The target was a lysyl-tRNA synthetase from Thioalkalivibrio, or possibly one domain of it, an enzyme that attaches lysine to its transfer RNA. The site spanned several loops and helices and part of a sheet, with a stretch rich in leucine and alanine alongside many acidic and basic side chains. All structures and effects on binding described here were predicted by computation, and none was measured.

Target sequence: MNWRPGAGASRQPRARVNAAIRRFFARRGVLEVETPVLSRGAPLDPGVESWRAAAPGGATGYLQTSPEYPMKRLLASGSGDIYQIARVFRGEEQGRRHNPEFTLLEWYRLGYDDRRLMDEVQDLVQAVAAEDRAWAQPAGAAHCVAYAELFRSELGLDPLRCTVVQCKSAARNAGLELAGDLDRDGWLDALMALVLAPRFPADRLTFIVDYPESQAILARPSPRAAGCASRFELYWGDLELANGFHELTDPAVFLTRREADRARRKRQGQPIPEADEYFAQAMQSGLPDCAGVALGIDRLLMRLLDVDDITGVIDFPWERA

Starting binder, a minibinder of 63 residues: MSIDIEEEVLRRFRLRRNASVTAITFKRDDKTYVLVYLKNPNRRRLLIFREEGDRLELVRRRA

Predicted complex (target, then binder):
Amino acid sequence: MNWRPGAGASRQPRARVNAAIRRFFARRGVLEVETPVLSRGAPLDPGVESWRAAAPGGATGYLQTSPEYPMKRLLASGSGDIYQIARVFRGEEQGRRHNPEFTLLEWYRLGYDDRRLMDEVQDLVQAVAAEDRAWAQPAGAAHCVAYAELFRSELGLDPLRCTVVQCKSAARNAGLELAGDLDRDGWLDALMALVLAPRFPADRLTFIVDYPESQAILARPSPRAAGCASRFELYWGDLELANGFHELTDPAVFLTRREADRARRKRQGQPIPEADEYFAQAMQSGLPDCAGVALGIDRLLMRLLDVDDITGVIDFPWERA
Amino acid sequence: MSIDIEEEVLRRFRLRRNASVTAITFKRDDKTYVLVYLKNPNRRRLLIFREEGDRLELVRRRA
Repeated sequence: MNWRPGAGASRQPRARVNAAIRRFFARRGVLEVETPVLSRGAPLDPGVESWRAAAPGGATGYLQTSPEYPMKRLLASGSGDIYQIARVFRGEEQGRRHNPEFTLLEWYRLGYDDRRLMDEVQDLVQAVAAEDRAWAQPAGAAHCVAYAELFRSELGLDPLRCTVVQCKSAARNAGLELAGDLDRDGWLDALMALVLAPRFPADRLTFIVDYPESQAILARPSPRAAGCASRFELYWGDLELANGFHELTDPAVFLTRREADRARRKRQGQPIPEADEYFAQAMQSGLPDCAGVALGIDRLLMRLLDVDDITGVIDFPWERA
Repeated sequence: MSIDIEEEVLRRFRLRRNASVTAITFKRDDKTYVLVYLKNPNRRRLLIFREEGDRLELVRRRA
């Protein structure tokens, strides 16, 4: 391996994708922002440790895993609708569809719910794909299926009420044998990743909506389905492109969740990074009603260019960085 | 690299097995995988790695 960059063929497509994204949002009045990549606090996220850096004055800095916290601080300050093409870092995440450093498109729309934002996500993907007739185009309108309906129709499971035994049986019937103890959500996640997502049509977009409340992350409860949250994911074929929410705005709920996670880490002897107190203050000041989504630009390029390894769309993957 | 691929994955993520951390090895299409399931009171995460020679490659991540 030498000094030379890797995948040169993706430079022009990436530049054209970024330009198309900027035109898309300019026409819609969504402001491009830039927020810190290096912050004084980190969000608590199981299995994803923010990279640390020595920072001014002997402090610890954290490289962002998403621009979510500072973008929400902008919303709380009265920014209006915003988007960002942001570099993010998720250490130890390397594979055919993963690089430790990658690019997210993240945006927030005031007054939108998740369903209206999903329409905009589909419009954006289609507008970007249309920039070049040689690029892959999603076939037809996106499929939209509720999480619970997907499990019922494909596996005969009610994901809100099924037992671990029923999950194991459904997994075995689908050719998946796991020799270990998972709780119900663990089985549901395994079935989604290993059985259901691979069945999505390769040339189409699929939205999965109304995730179980136990998997809400920062989504508010769904008004359409009891026991579910207003969270969606977008797939193109079996490749997850985007994850979005009708955002939770209640600061008490946020603080309760943060304290529970910090307490768990303490009990287990895990590192407890510095809390992002400015984000907590912004939530207490008031996050306006909004929906938000993060879309992987590298993965979008992989689909547009029909490339099955992320190193084919990044000039400097980790091995060349 | 250690031949115990579950322990290698856990080491890379600075994790230890406990009530909140599960690691399971399984095979599919003649390839070896490790599934890591992480939970806390308010969030769950699934990571799936595939063995590629003497390396482990992340192939799925669910938040």

Each variant was compared with its parent, the best design up to that point.

Variant 1 combined R28→Y and R61→W. Binder R28 had rested on target L194 and hydrogen-bonded to its backbone, while R61 formed a salt bridge with target E93, close to R90. The pair was computed to be unfavorable, and the parent was kept. The tyrosine lay against target G175, L176 and L194 and the tryptophan against V48 and E93, but both polar links were gone, as was the salt bridge from binder R45 to target D45. Aromatic packing apparently did not make up for them.

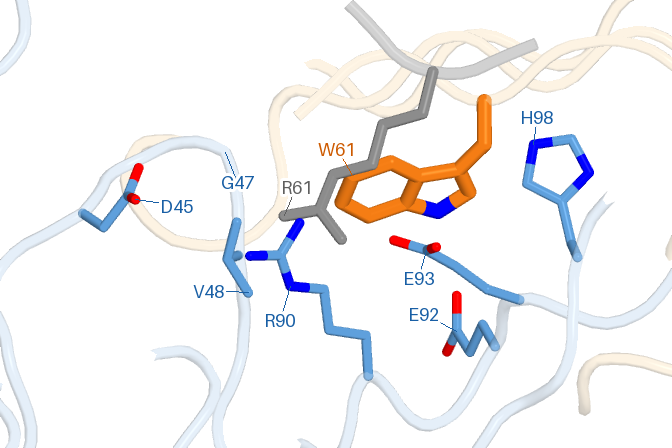
R61→W near target V48, R90 and E93, with the old side chain in gray, the new one in orange and target residues in blue. Throughout, dashed lines are the polar contacts of just the one model drawn; the text goes by what most predictions agree on, which may be fewer bonds.

Variant 2 carried N42→L and R43→V in a binder loop. N42 had leaned on target R257, and R43 had lain along target D45, P46 and I217, pairing its charge with D45. These changes were expected to hurt and were dropped. Leucine still met R257, whereas valine only grazed D45. The likelier cost was the loss of arginine's reach and charge, though the changes were not tested separately.

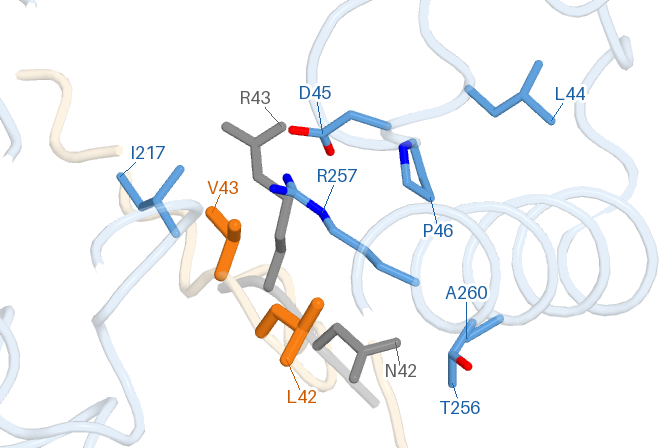
N42→L and R43→V with target D45, P46, I217 and R257.

In variant 3, R16→M and L38→R replaced binder residues at the fringe of the interface, R16 just reaching target Q268 and L38 brushing P46 and G47. The result was computed to be strongly unfavorable, and the parent stayed. No reliable binding arrangement emerged, and such faint original contacts did not explain so large an effect.

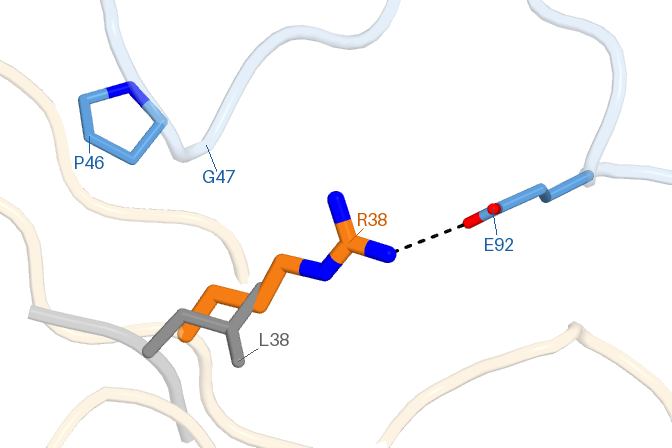
L38→R beside target P46 and G47.

Variant 4 brought together R16→L, K39→R, L56→Y and L58→V. Binder R16 and L56 had only skimmed target Q268 and Q94, respectively, and K39 had formed a salt bridge with target D183. Binder L58 had sat against target E93 and H98, its backbone hydrogen-bonded to Q94 and H98. The set was expected to hurt and was discarded. The binder could not be placed with confidence. A shorter, branched side chain at 58 may have disturbed that backbone pairing, but any of the changes could have contributed.

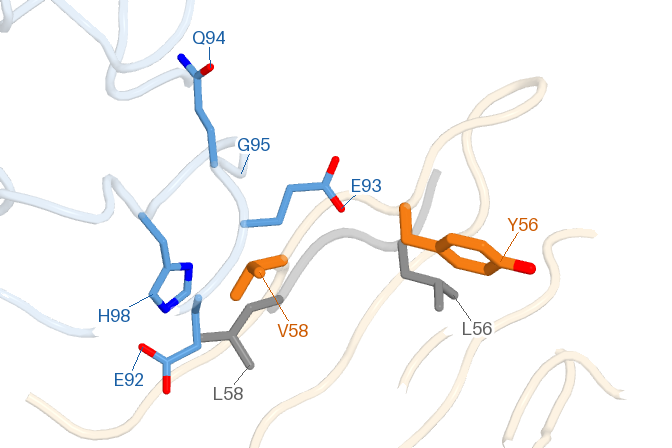
L58→V and L56→Y near target E93, Q94 and H98.

F26→L and E57→M made up variant 5. The ring of binder F26 had lain among target L176, L178 and L194, while E57 rested on target G95 and R96 and hydrogen-bonded to the R96 backbone. Together they were expected to hurt badly, so neither was retained. The modelled placement became uncertain. Leucine may have covered the hydrophobic patch less fully than phenylalanine, and methionine removed a negative charge beside an arginine.

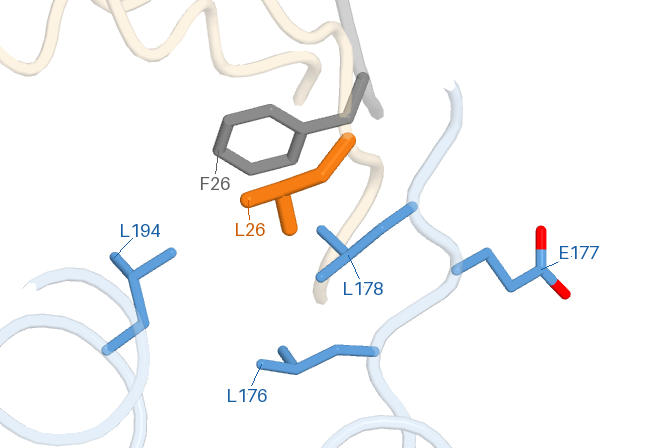
F26→L among target L176, L178 and L194.

Variant 6 contained K39→H, L47→V, I48→F and L58→Y. In the parent, binder K39 paired with target D183, I48 touched target L194, and L58 lay along the target loop bearing E93, Q94 and H98. Binder L47 had no consistent partner. This combination was computed to be highly unfavorable and was set aside. Again there was no dependable model of the complex. Larger rings may have crowded the interface, and histidine, mostly neutral, would be a poor partner for aspartate, but neither explanation was isolated.

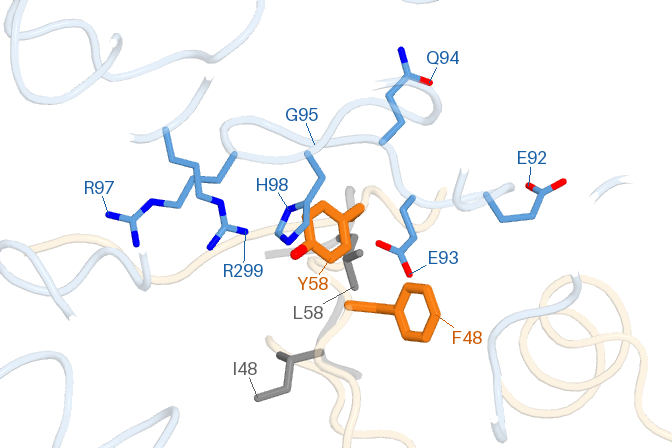
L58→Y and I48→F, with the variant laid onto the parent's pose, near target E93, Q94, R97 and H98.

Variant 7 introduced L46→F, where the binder's leucine had rested on target D189, and A63→E, where its terminal alanine had lightly touched target I217 and R231. The computed effect was strongly unfavorable, leaving the parent in place. With the binder's position unresolved, the cause was unclear. The ring may have been too bulky against the helix bearing D189, or the added negative charge may have been unwelcome near that aspartate.

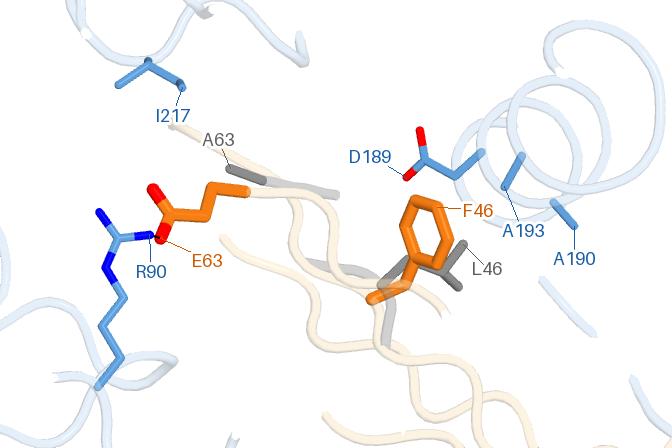
L46→F and A63→E with target D189, A190, A193 and I217.

Variant 8 had the single change E57→Q, at the binder glutamate that met target G95 and R96. It was expected to hurt and was not adopted. Glutamine made only glancing contact with target Q94 and G95 and no longer bonded to the R96 backbone. Because the two side chains are nearly the same size, the result suggested that negative charge mattered here, plausibly through attraction to R96.

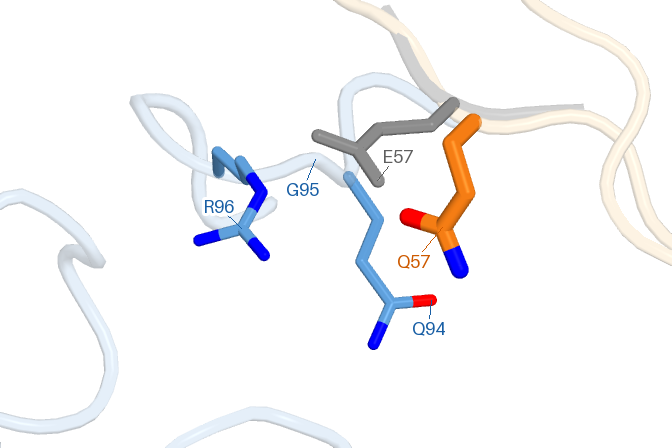
E57→Q beside target Q94, G95 and R96.

Variant 9 paired I5→L with S20→D. Binder I5, in the helix, had no regular contact with the target, and S20 had hydrogen-bonded to target Q268. The pair was computed to be favorable, and this variant became the parent. L5 remained out of contact, while D20 formed a salt bridge with target R267. An acid facing this arginine-rich helix was the more evident source of the gain, although an effect of L5 on the binder's fold could not be excluded.

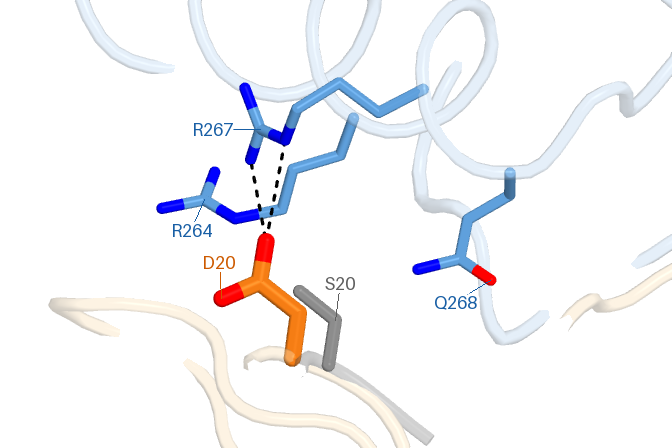
S20→D near target R264, R267 and Q268.

In variant 10, V59→Y alone replaced a binder valine that had scarcely reached target H98. The change was expected to help and was carried forward. The tyrosine settled against target L194, and neighboring binder R60 gained contact with target R97. The longer aromatic side chain probably extended the cover over a hydrophobic surface that valine could not reach.

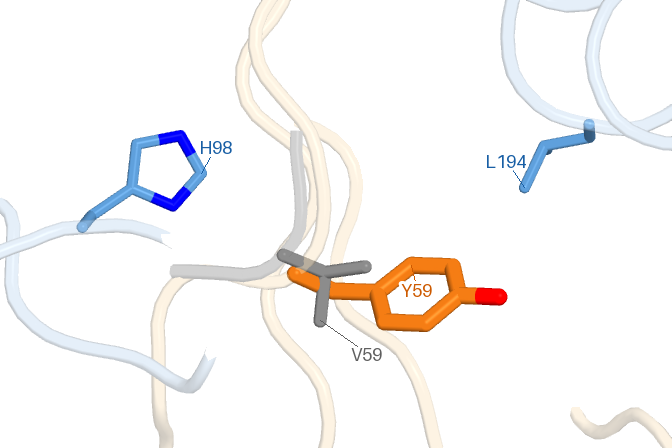
V59→Y with target H98 and L194.

Variant 11 combined L38→N and R62→K. Binder L38 had brushed target P46 and G47. In this parent, R62 lay on target D189 and A193, formed salt bridges with D189, E233 and E240, and hydrogen-bonded to Y235, but also sat near the positive R231. The changes were computed to be favorable, and both entered the parent. N38 had no lasting target contact. K62 gave up the D189 salt bridge, kept the other links and no longer crowded R231, so lysine may have served the acidic cluster with less repulsion. Elsewhere, binder D20 and N42 gained hydrogen bonds to target Q268 and the R257 backbone, respectively, while the binder's R12 to R14 stretch lost some contacts.

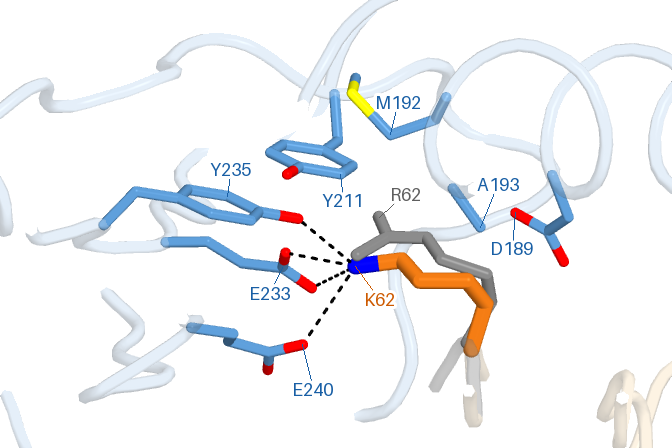
R62→K among target D189, E233, Y235 and E240.

Variant 12 carried N18→T, A19→P, N42→M and F49→Y. Binder N18 had been in marginal contact with target Q268 and Q270, and A19 with Q268. N42 had rested on target R257 and D261 with a hydrogen bond to the R257 backbone, and F49 had no steady partner. As a group they were expected to help, making this the new parent. T18 now lay against target Q270 and P19 against Q268. M42 kept the packing on R257 and D261 without the hydrogen bond, and Y49 just reached target E92. Proline may have stiffened its loop in a shape that fitted the target, though no single change could be credited.

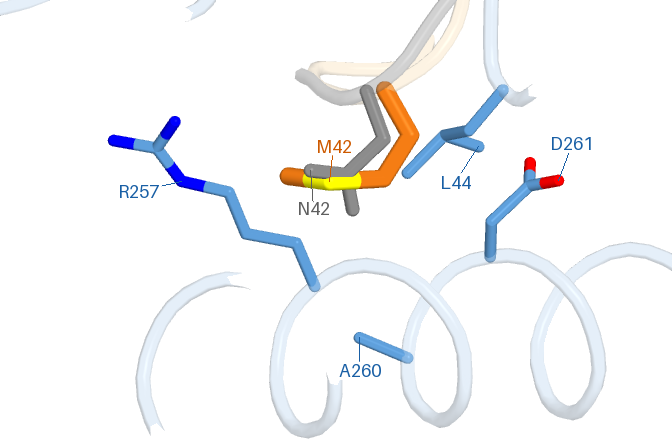
N42→M beside target R257 and D261.

Variant 13 made the changes E57→L and Y59→R, at binder residues then resting on target G95 and L194, respectively. It was computed to be markedly unfavorable and was rejected. L57 shifted to target Q94, while R59 lost the L194 contact and lay near target R96. Removing an acid and adding a base beside that arginine probably created repulsion while giving up hydrophobic packing, consistent with variants 8 and 10.

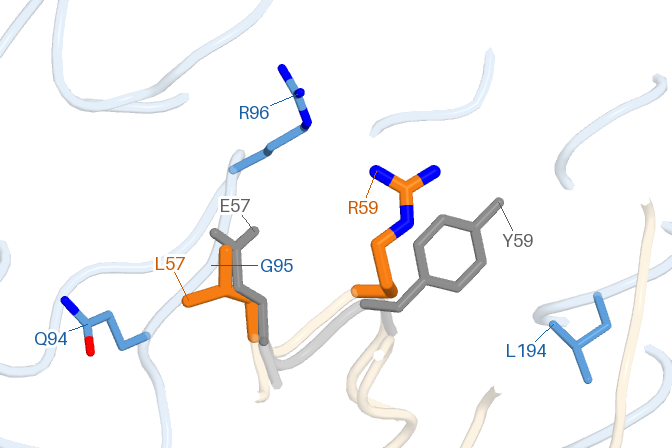
E57→L and Y59→R with target Q94, G95, R96 and L194.

Variant 14 joined R28→I to K62→H. Binder R28 had hydrogen-bonded to the backbone of target L194, and K62 had engaged target E233, E240 and Y235 while resting on D189 and A193. The pair was expected to hurt, and the parent was retained. Isoleucine only skimmed target L176. Histidine bonded to target D189 and touched M192 but lost the glutamates and Y235. Both positions seemed to suit a long, positive side chain, though their contributions could not be separated.

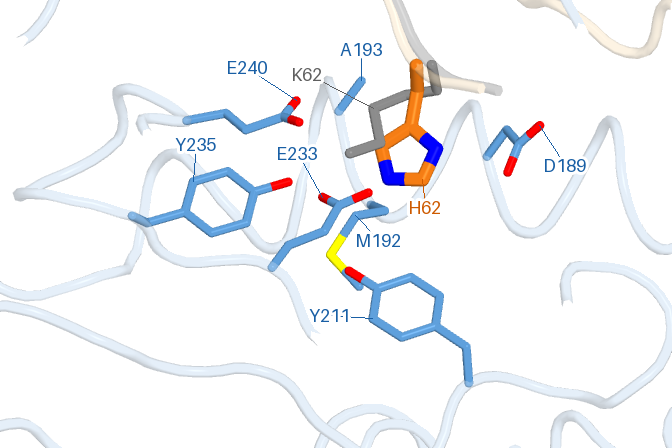
K62→H near target D189, M192, E233 and E240.

Variant 15 tested N40→T, at a binder asparagine that hydrogen-bonded to target D261 and leaned on R264. This change was expected to hurt substantially and was not kept. Threonine lost both partners and met target P46 instead. Binder T18, P19 and D20 also lost their contacts with target Q270 and Q268, suggesting that the asparagine had helped position the binder along this whole edge of the site.

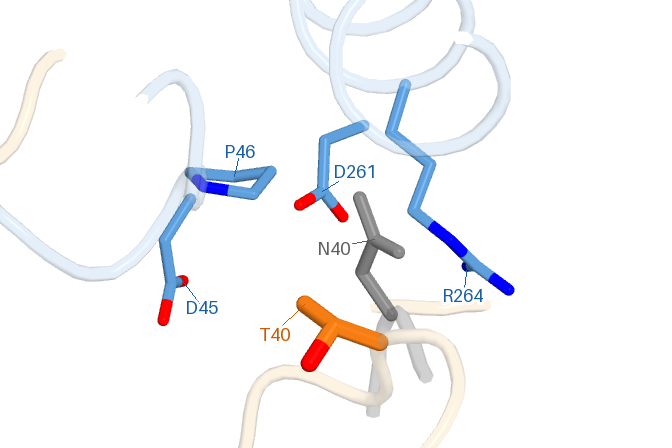
N40→T with target P46, D261 and R264.

The best design overall was variant 12, which had accumulated I5→L, N18→T, A19→P, S20→D, L38→N, N42→M, F49→Y, V59→Y and R62→K. It was computed to be far more favorable than the starting binder, and its interface was predicted with confidence.

Final binder sequence: MSIDLEEEVLRRFRLRRTPDVTAITFKRDDKTYVLVYNKNPMRRRLLIYREEGDRLELYRRKA

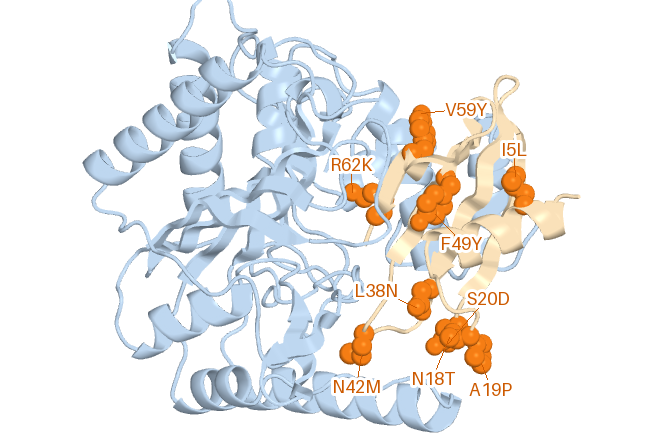
The whole final complex, with the target in pale blue, the binder in pale orange and side chains that differ from the start as orange spheres.

For this target, the predictions favored a hydrophobic center surrounded by matched polar contacts. Binder I24, F26, I48 and Y59 covered the patch formed by target L176, L178, L182 and L194, with tyrosine preferred to valine at 59. Binder Y37, never varied, added packing and hydrogen bonds around target D183 and G186. Single changes also supported asparagine at binder position 40, facing target D261, and glutamate at 57, near target R96. Evidence from combined changes favored lysine at 62 for target E233 and E240, an acid at 20 for the helix bearing target R264 and R267, a compact T18 and P19 beside it, and arginines at 28, 43 and 61. The predictions argued against threonine at 40, neutralizing 57, adding positive charge near target R96 and trading interface arginines for nonpolar or aromatic residues. Less certainly, they also disfavored shrinking binder F26, replacing R16, K39 or L58, and placing bulky residues at 38, 46 or 48.